Editing a minibinder against a DUF7793 domain-containing protein

The target is a DUF7793 domain-containing protein: MKKQSFKYITIWTNDEHPDVLFSAYASKLEITLDIAHELIRSRLEFCDGKPMYVLIDFTNVKSVTKEARDYMNSPDGGLKGVLGGAFLSANVVATLFINLFLKVSPPVVPAKFFTNRVDALVWLQKIRIEKLEFA

The starting binder is: SKLLRLLEKLKSFLVSLYEQRKDKMNEKKKKVWEEAIEVFEEAIKKAKAGKSDDEIIEEFLEAMDEVGEKYGYFEVLEEIAEALEKFVNQ

Modelled complex:
Amino acid sequence: MKKQSFKYITIWTNDEHPDVLFSAYASKLEITLDIAHELIRSRLEFCDGKPMYVLIDFTNVKSVTKEARDYMNSPDGGLKGVLGGAFLSANVVATLFINLFLKVSPPVVPAKFFTNRVDALVWLQKIRIEKLEFA
Amino acid sequence: SKLLRLLEKLKSFLVSLYEQRKDKMNEKKKKVWEEAIEVFEEAIKKAKAGKSDDEIIEEFLEAMDEVGEKYGYFEVLEEIAEALEKFVNQ
């Protein structure tokens, strides 16, 4: 297990899921564009730029500015080195509607929202296996 | 826009489904359905006015959460979302 705490995010790996980066944002974080750049820089430093699946816990995030969200969702920014992403949210209704929008307008990188960690991990393993079978 | 077209398609289906089912709903459930449809109508209006997709989706999600909080009836919104998912997969 490797674990590192950065200014706004703690990132770790689990030996059972070596291709998955687990992360938790700082409590009550208001993500601005400058913070979003630091979050992505931290992730890329942790994995030495290697492509990874990510499990990101957003339950502690207070807000995300529009500029930060745009950067975090961009292929050359926040999605750089991301093979697929599972995102934890405390908001059940938002999770259902977000996943509906993602299904109809799929992102470049597979993404899905969950309200619990176990379901997120199961889904990440599913897409990882599917990618290996078609690669 | 692709979002505008999706919102129109989903709203049209939701209105049709509401008309089909409303006779078996209590007044509280009807209000949740009607307000959920209004959230779609407002999102369509914003899309036609040229608002960005991200802003529309963010405001849509906030509005749906407010409907659920107002009536204490999030399970109806979950039912709606599941019906829309099934519709989209056909």

None of these binders has been made or assayed, and all structures and binding outcomes are predictions.

1. How does the starting binder, the first reference, respond to changing leucine 10 to isoleucine, aspartate 54 to tyrosine and leucine 61 to phenylalanine? Leu10 in helix 1 grazes target Leu100, while in helix 3 Asp54 lies near the like-charged target Asp70 and Leu61 rests on target Ile98. The design ranks far lower, and the model cannot place it reliably. A rigid ring at 61 may fit poorly, though any of the edits could be responsible.

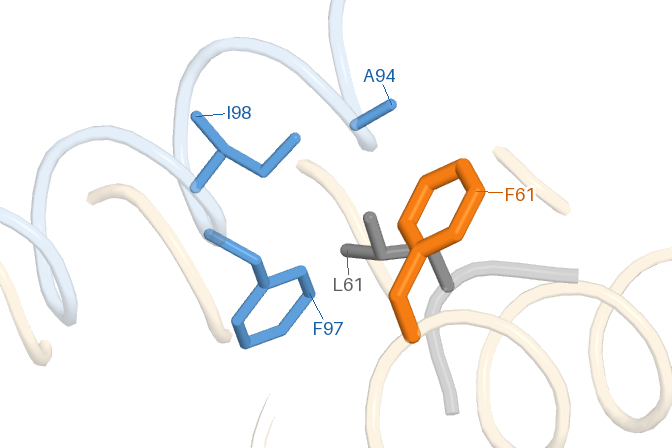
Leucine 61 to phenylalanine near target Ala94, Phe97 and Ile98, with the old side chain gray, the new one orange and target residues blue. Each close-up shows one of several predicted models, with close polar atoms joined by dashes; only those that persist from model to model count as bonds in the text.

2. What follows from changing glutamate 55 to serine, phenylalanine 60 to methionine and phenylalanine 74 to tryptophan? In helix 3, Glu55 has no lasting target contact and Phe60 meets target Phe97 and Phe101. Phe74 in helix 4 covers target Val93. Predicted binding is greatly reduced, with no dependable pose. Reshaping two aromatic contacts at once may spoil the hydrophobic fit.

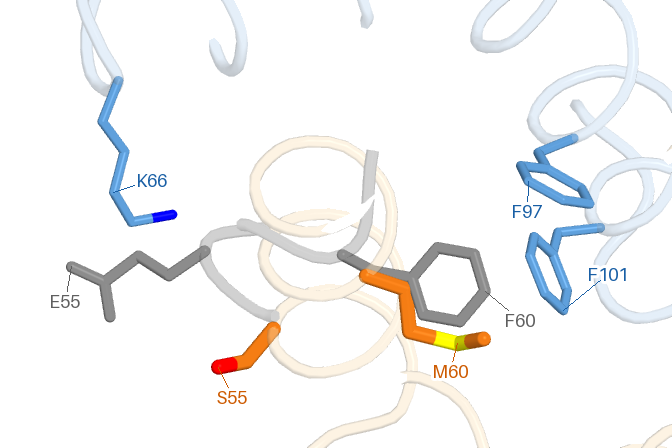
Phenylalanine 60 to methionine and glutamate 55 to serine, with target Lys66, Phe97 and Phe101.

3. What if the edits are glutamate 55 to valine, leucine 61 to glutamate and phenylalanine 74 to isoleucine? Glu55 lacks a steady partner, whereas Leu61 and Phe74 touch target Ile98 and Val93, respectively. By the model, this design is much less likely to bind, and its position is uncertain. One plausible cost is stripping water from a carboxylate to set it against target Ile98.

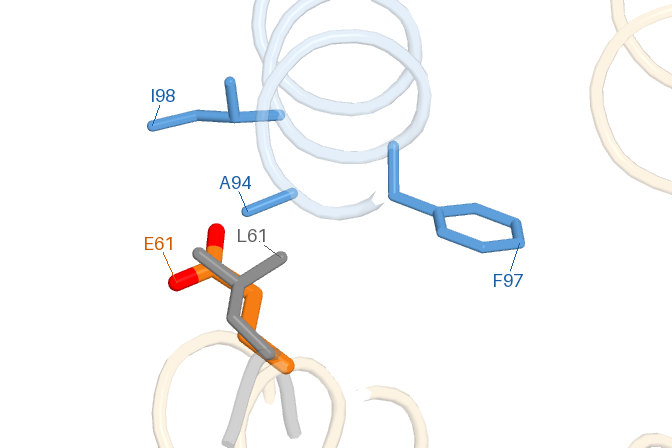
Leucine 61 to glutamate beside target Ala94, Phe97 and Ile98.

4. How does helix 3 take leucine 61 to lysine with aspartate 65 to leucine? Leu61 sits against target Ile98, and Asp65 hydrogen-bonds to target Asn91. The design falls far below the reference and has no convincing placement. Lysine brings charge to a nonpolar contact and a leucine side chain cannot hydrogen-bond, so either edit could contribute.

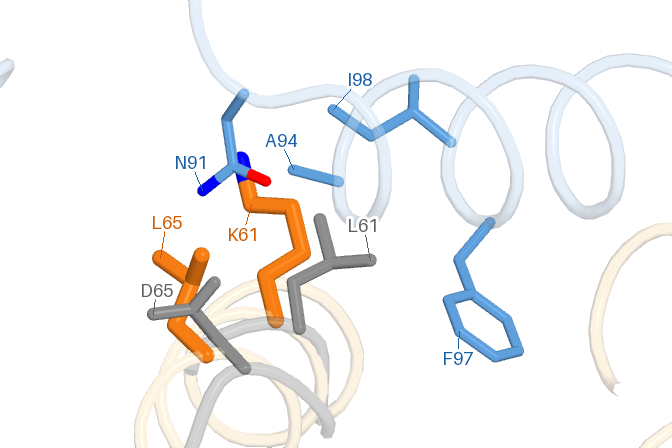
Leucine 61 to lysine and aspartate 65 to leucine, with target Asn91, Phe97 and Ile98.

5. What happens when leucine 61 to lysine is paired with alanine 81 to valine? Leu61 contacts target Ile98, and Ala81 in helix 4 nestles against target Leu96 and Phe97. Predicted binding drops steeply, leaving no trustworthy complex to inspect. Lys61, shared with the previous step, is a natural suspect, although branched valine also tends to suit a helix less well than alanine.

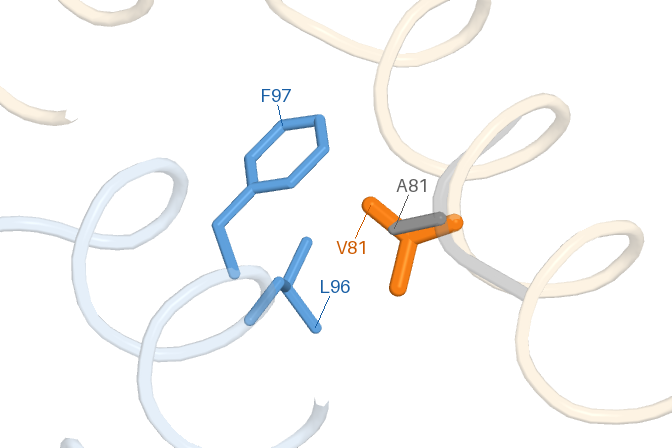
Alanine 81 to valine beside target Leu96 and Phe97.

6. Where do aspartate 65 to glutamine and phenylalanine 74 to arginine leave the design? Asp65 supplies the hydrogen bond to target Asn91, and Phe74 lies over target Val93. It ranks far lower, without a reliable pose. Charged arginine is probably a poor substitute for a phenyl ring against valine, but its effect cannot be separated from that of Gln65.

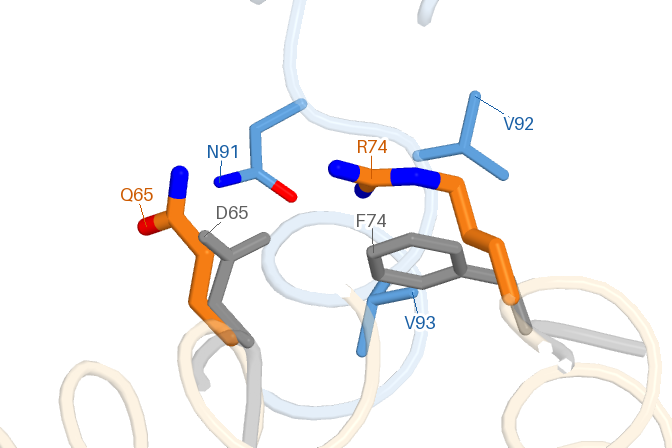
Phenylalanine 74 to arginine and aspartate 65 to glutamine, with target Asn91, Val92 and Val93.

7. What comes of changing leucine 6 to glutamate and asparagine 89 to threonine? Leu6 in helix 1 touches target Phe101 and Val104, and Asn89 in helix 4 leans on target Lys103. Predicted binding is greatly improved, and this design becomes the reference. Glu6 keeps the Val104 contact, Thr89 only brushes Lys103, and binder Glu85 now lies against that lysine. Binder Leu3 leaves target Phe101, and Asp65 loses its hydrogen bond. These contacts do not readily explain the gain, though added negative charge may suit the region around target Lys103.

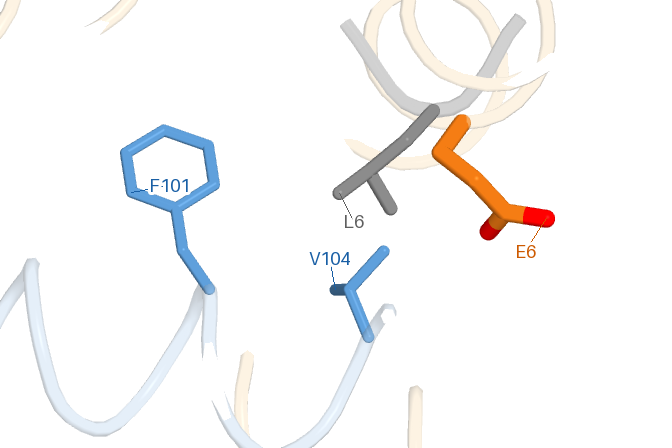
Leucine 6 to glutamate beside target Phe101 and Val104.

8. How does this reference fare with lysine 2 to arginine, glutamate 78 to glutamine and leucine 84 to tyrosine? Lys2 in helix 1 skims target Val104 and Ser105, while Glu78 and Leu84 in helix 4 meet target Leu96 and Leu100, respectively. The model finds binding much less likely and settles on no clear pose. Tyrosine may crowd target Leu100, and losing the charge at 78 may also matter.

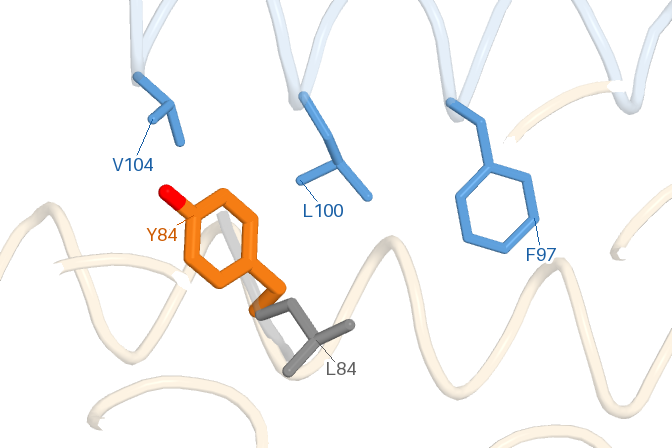
Leucine 84 to tyrosine, with target Phe97, Leu100 and Val104.

9. What is the effect of lysine 2 to isoleucine, leucine 10 to phenylalanine and isoleucine 80 to leucine? All three make glancing contacts: Lys2 with target Val104 and Ser105, Leu10 with target Leu100 and Val104, and Ile80 in helix 4 with target Phe97. The design ranks far lower. Ile2 still grazes Val104, Phe10 presses on Leu100, and binder Leu80 and Phe40 engage Phe97, but Glu85 no longer rests on target Lys103. The added hydrophobic contact leaves the drop unexplained; strain in the binder's core is one possibility.

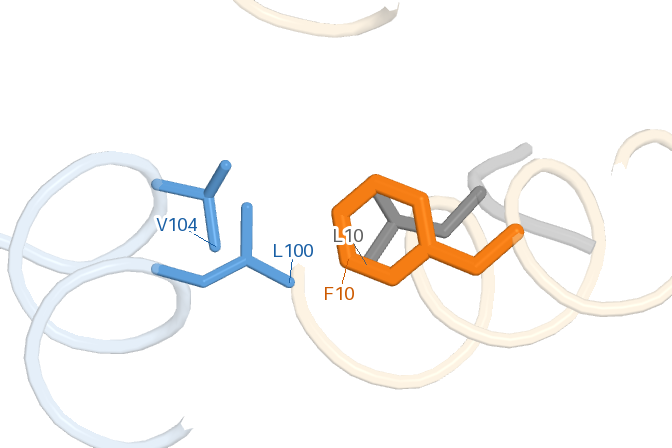
Leucine 10 to phenylalanine beside target Leu100 and Val104.

10. What about glutamate 6 to tyrosine, leucine 61 to phenylalanine and aspartate 65 to leucine? Glu6 touches target Val104, Leu61 meets target Phe97 and Ile98, and Asp65 just reaches target Asn91 and Val93. Predicted binding is sharply reduced. Tyr6 adds a hydrogen bond to the backbone of target Leu100, Phe61 adds target Phe101, and Leu65 covers Val93. Elsewhere, binder Leu3 and Glu78 gain contacts, while Glu85 and Val88 lose their packing against target Lys103 and Val104. The larger rings may displace the end of helix 4.

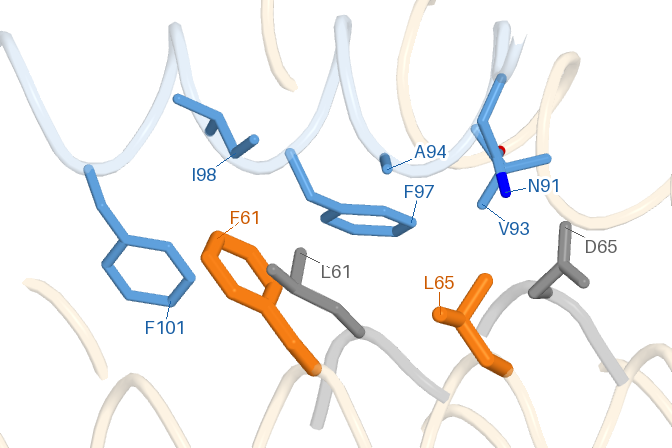
Leucine 61 to phenylalanine and aspartate 65 to leucine, with target Asn91, Val93, Phe97, Ile98 and Phe101.

11. How do glutamate 6 to methionine, phenylalanine 74 to valine and isoleucine 80 to phenylalanine compare with the reference? Glu6 and Phe74 rest on target Val104 and Val93, and Ile80 brushes target Phe97. The result ranks far lower and cannot be placed with confidence. Valine may be too short to cover Val93, although the lost charge at 6 or the bulk at 80 could also be to blame.

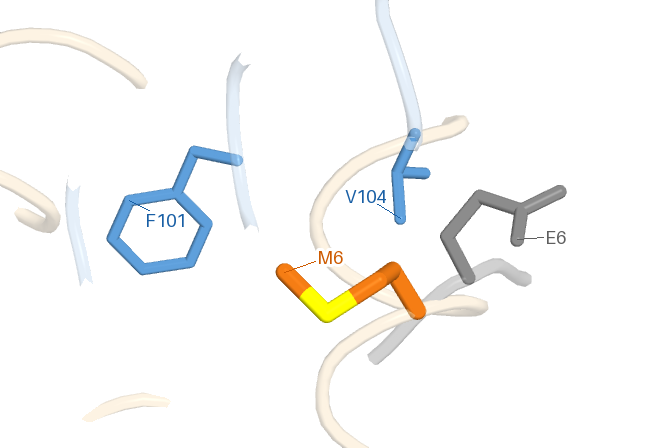
Glutamate 6 to methionine beside target Phe101 and Val104.

12. What do lysine 30 to arginine and aspartate 54 to tyrosine do? Lys30 in helix 2 has no regular target partner, and Asp54 sits close to target Asp70. Predicted binding is essentially unchanged, so the reference stays. Arg30 remains unengaged, Tyr54 lies against target Arg69, and binder Leu3, Leu10 and Phe40 gain hydrophobic contacts, while Glu85 loses its packing with target Lys103. Relieving the like-charge pair seems to bring little net benefit, and Tyr54 now looks a less likely cause of the drop in step 1.

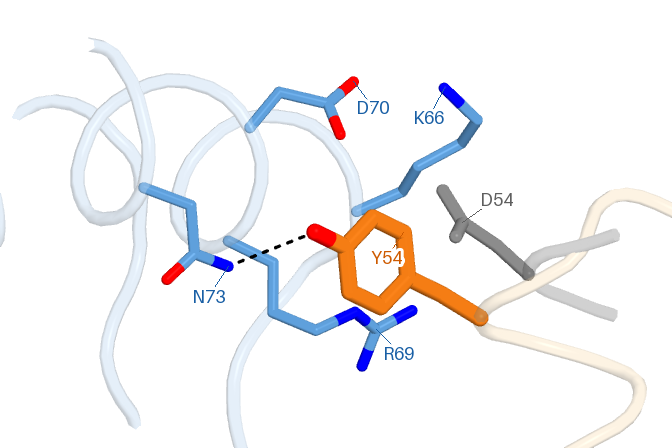
Aspartate 54 to tyrosine, with target Lys66, Arg69, Asp70 and Asn73.

13. What results from glutamate 58 to tyrosine, glycine 72 to aspartate and threonine 89 to aspartate? Glu58 in helix 3 grazes target Arg69, Gly72 sits in a loop without steady target contact, and Thr89 skims target Lys103. The design ranks higher and becomes the reference. Tyr58 lies along Arg69, Asp89 forms a salt bridge with Lys103, and Asp72 finds no partner. Binder Leu3, Phe40 and Glu55 pick up target Phe101, Phe97 and Lys66, respectively, while Glu85 gives up its packing against Lys103. An aromatic ring beside arginine and an acid beside lysine are both plausible sources of the gain, though neither is isolated.

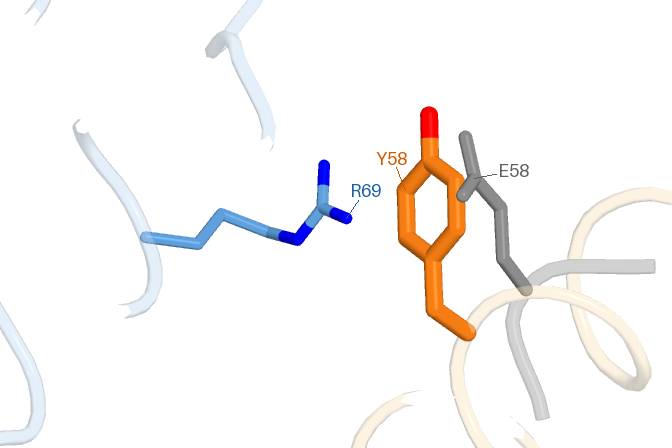
Glutamate 58 to tyrosine beside target Arg69.

14. How does the model judge tyrosine 58 to histidine with alanine 81 to aspartate? Tyr58 contacts target Arg69, and Ala81 faces target Leu96 and Phe97. Binding is about as likely as before, and the edits are not kept. Both new residues retain those partners. Among other shifts, binder Asp54 gains a salt bridge to Arg69, while Phe40, Glu78 and Val88 each lose a contact. Aspartate may be small enough to fit at 81, or the gains may offset its cost.

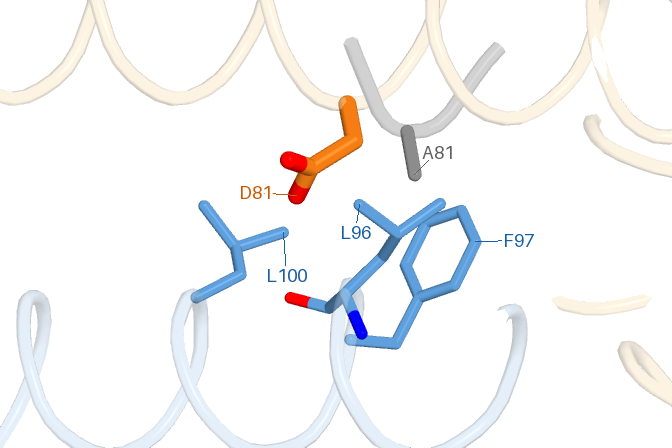
Alanine 81 to aspartate, with target Leu96, Phe97 and Leu100.

15. What if the pair is glutamate 55 to tyrosine and alanine 81 to methionine? Glu55 now forms a salt bridge with target Lys66, and Ala81 touches target Leu96 and Phe97. Predicted binding is greatly reduced. Tyr55 makes no lasting contact, Met81 extends to target Leu100 as well, and binder Phe40 leaves Phe97. The missing salt bridge, a long side chain wedged in at 81, or both could account for the loss.

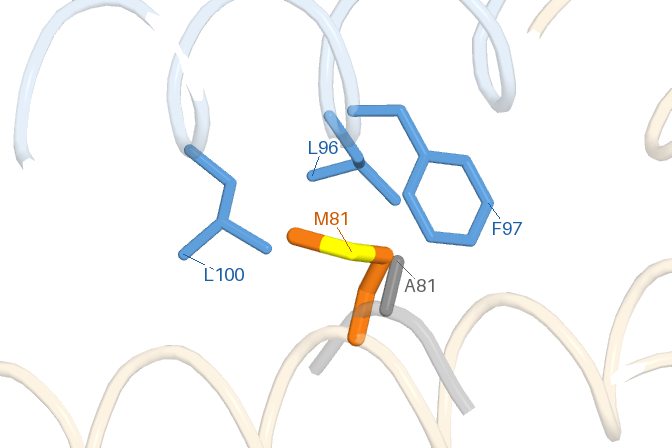
Alanine 81 to methionine, with target Leu96, Phe97 and Leu100.

16. Where does a design with isoleucine 57 to valine and phenylalanine 60 to asparagine stand? Both helix 3 residues touch target Phe101, and Phe60 also meets target Phe97. It ranks about level with the reference, which is retained. Val57 and Asn60 still reach Phe101, and binder Phe40 joins them as Leu3 withdraws. Phe40 may compensate for the missing ring, which appears dispensable in this setting.

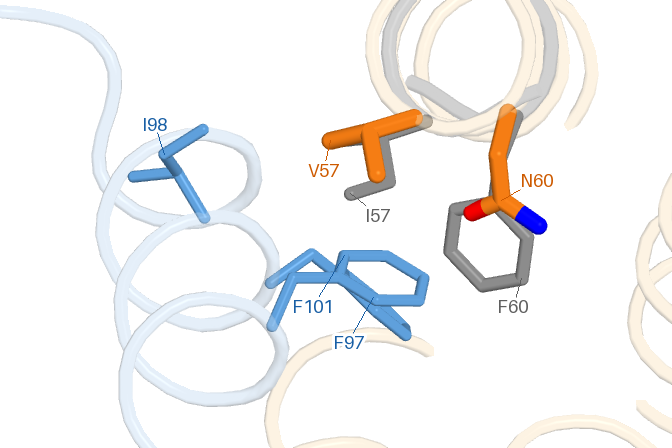
Phenylalanine 60 to asparagine and isoleucine 57 to valine, with target Phe97, Ile98 and Phe101.

The best design comes from step 13 and carries Glu6, Tyr58, Asp72 and Asp89. It ranks far above the start and has a confidently predicted interface: SKLLRELEKLKSFLVSLYEQRKDKMNEKKKKVWEEAIEVFEEAIKKAKAGKSDDEIIYEFLEAMDEVGEKYDYFEVLEEIAEALEKFVDQ

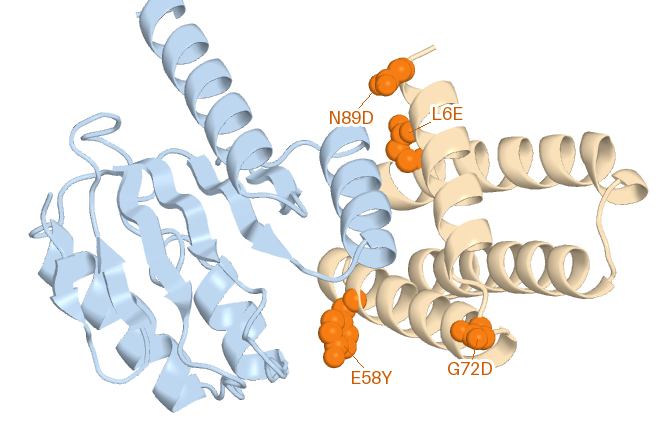
The final complex, with the target pale blue, the binder pale orange and side chains that differ from the start as orange spheres.

The predictions favor a largely hydrophobic face over the target helix running from Val92 to Val104. Binder Phe74 and Leu77 cover target Val93, and Leu61 meets target Phe97 and Ile98. Binder Phe40, Phe60, Met64 and Ala81 also surround Phe97, while Leu3, Leu7, Ile57 and Phe60 meet target Phe101, and Leu84 and Val88 cover target Leu100. Leucine at 61 and phenylalanine at 74 look safest to keep, since every design replacing either ranks far lower, although always with other edits present.

Around this face, the predictions favor partners for the target's basic residues: an acid at 55 for Lys66, acids at 85 and 89 for Lys103, and tyrosine or histidine at 58 for Arg69. Designs with glutamate at 6 also fare better than those with leucine, methionine or tyrosine. Smaller residues are tolerated at 57 and 60, as is aspartate at 81. The predictions argue against charge at 61 or 74, a long side chain at 81, and adding bulk merely to make more contacts.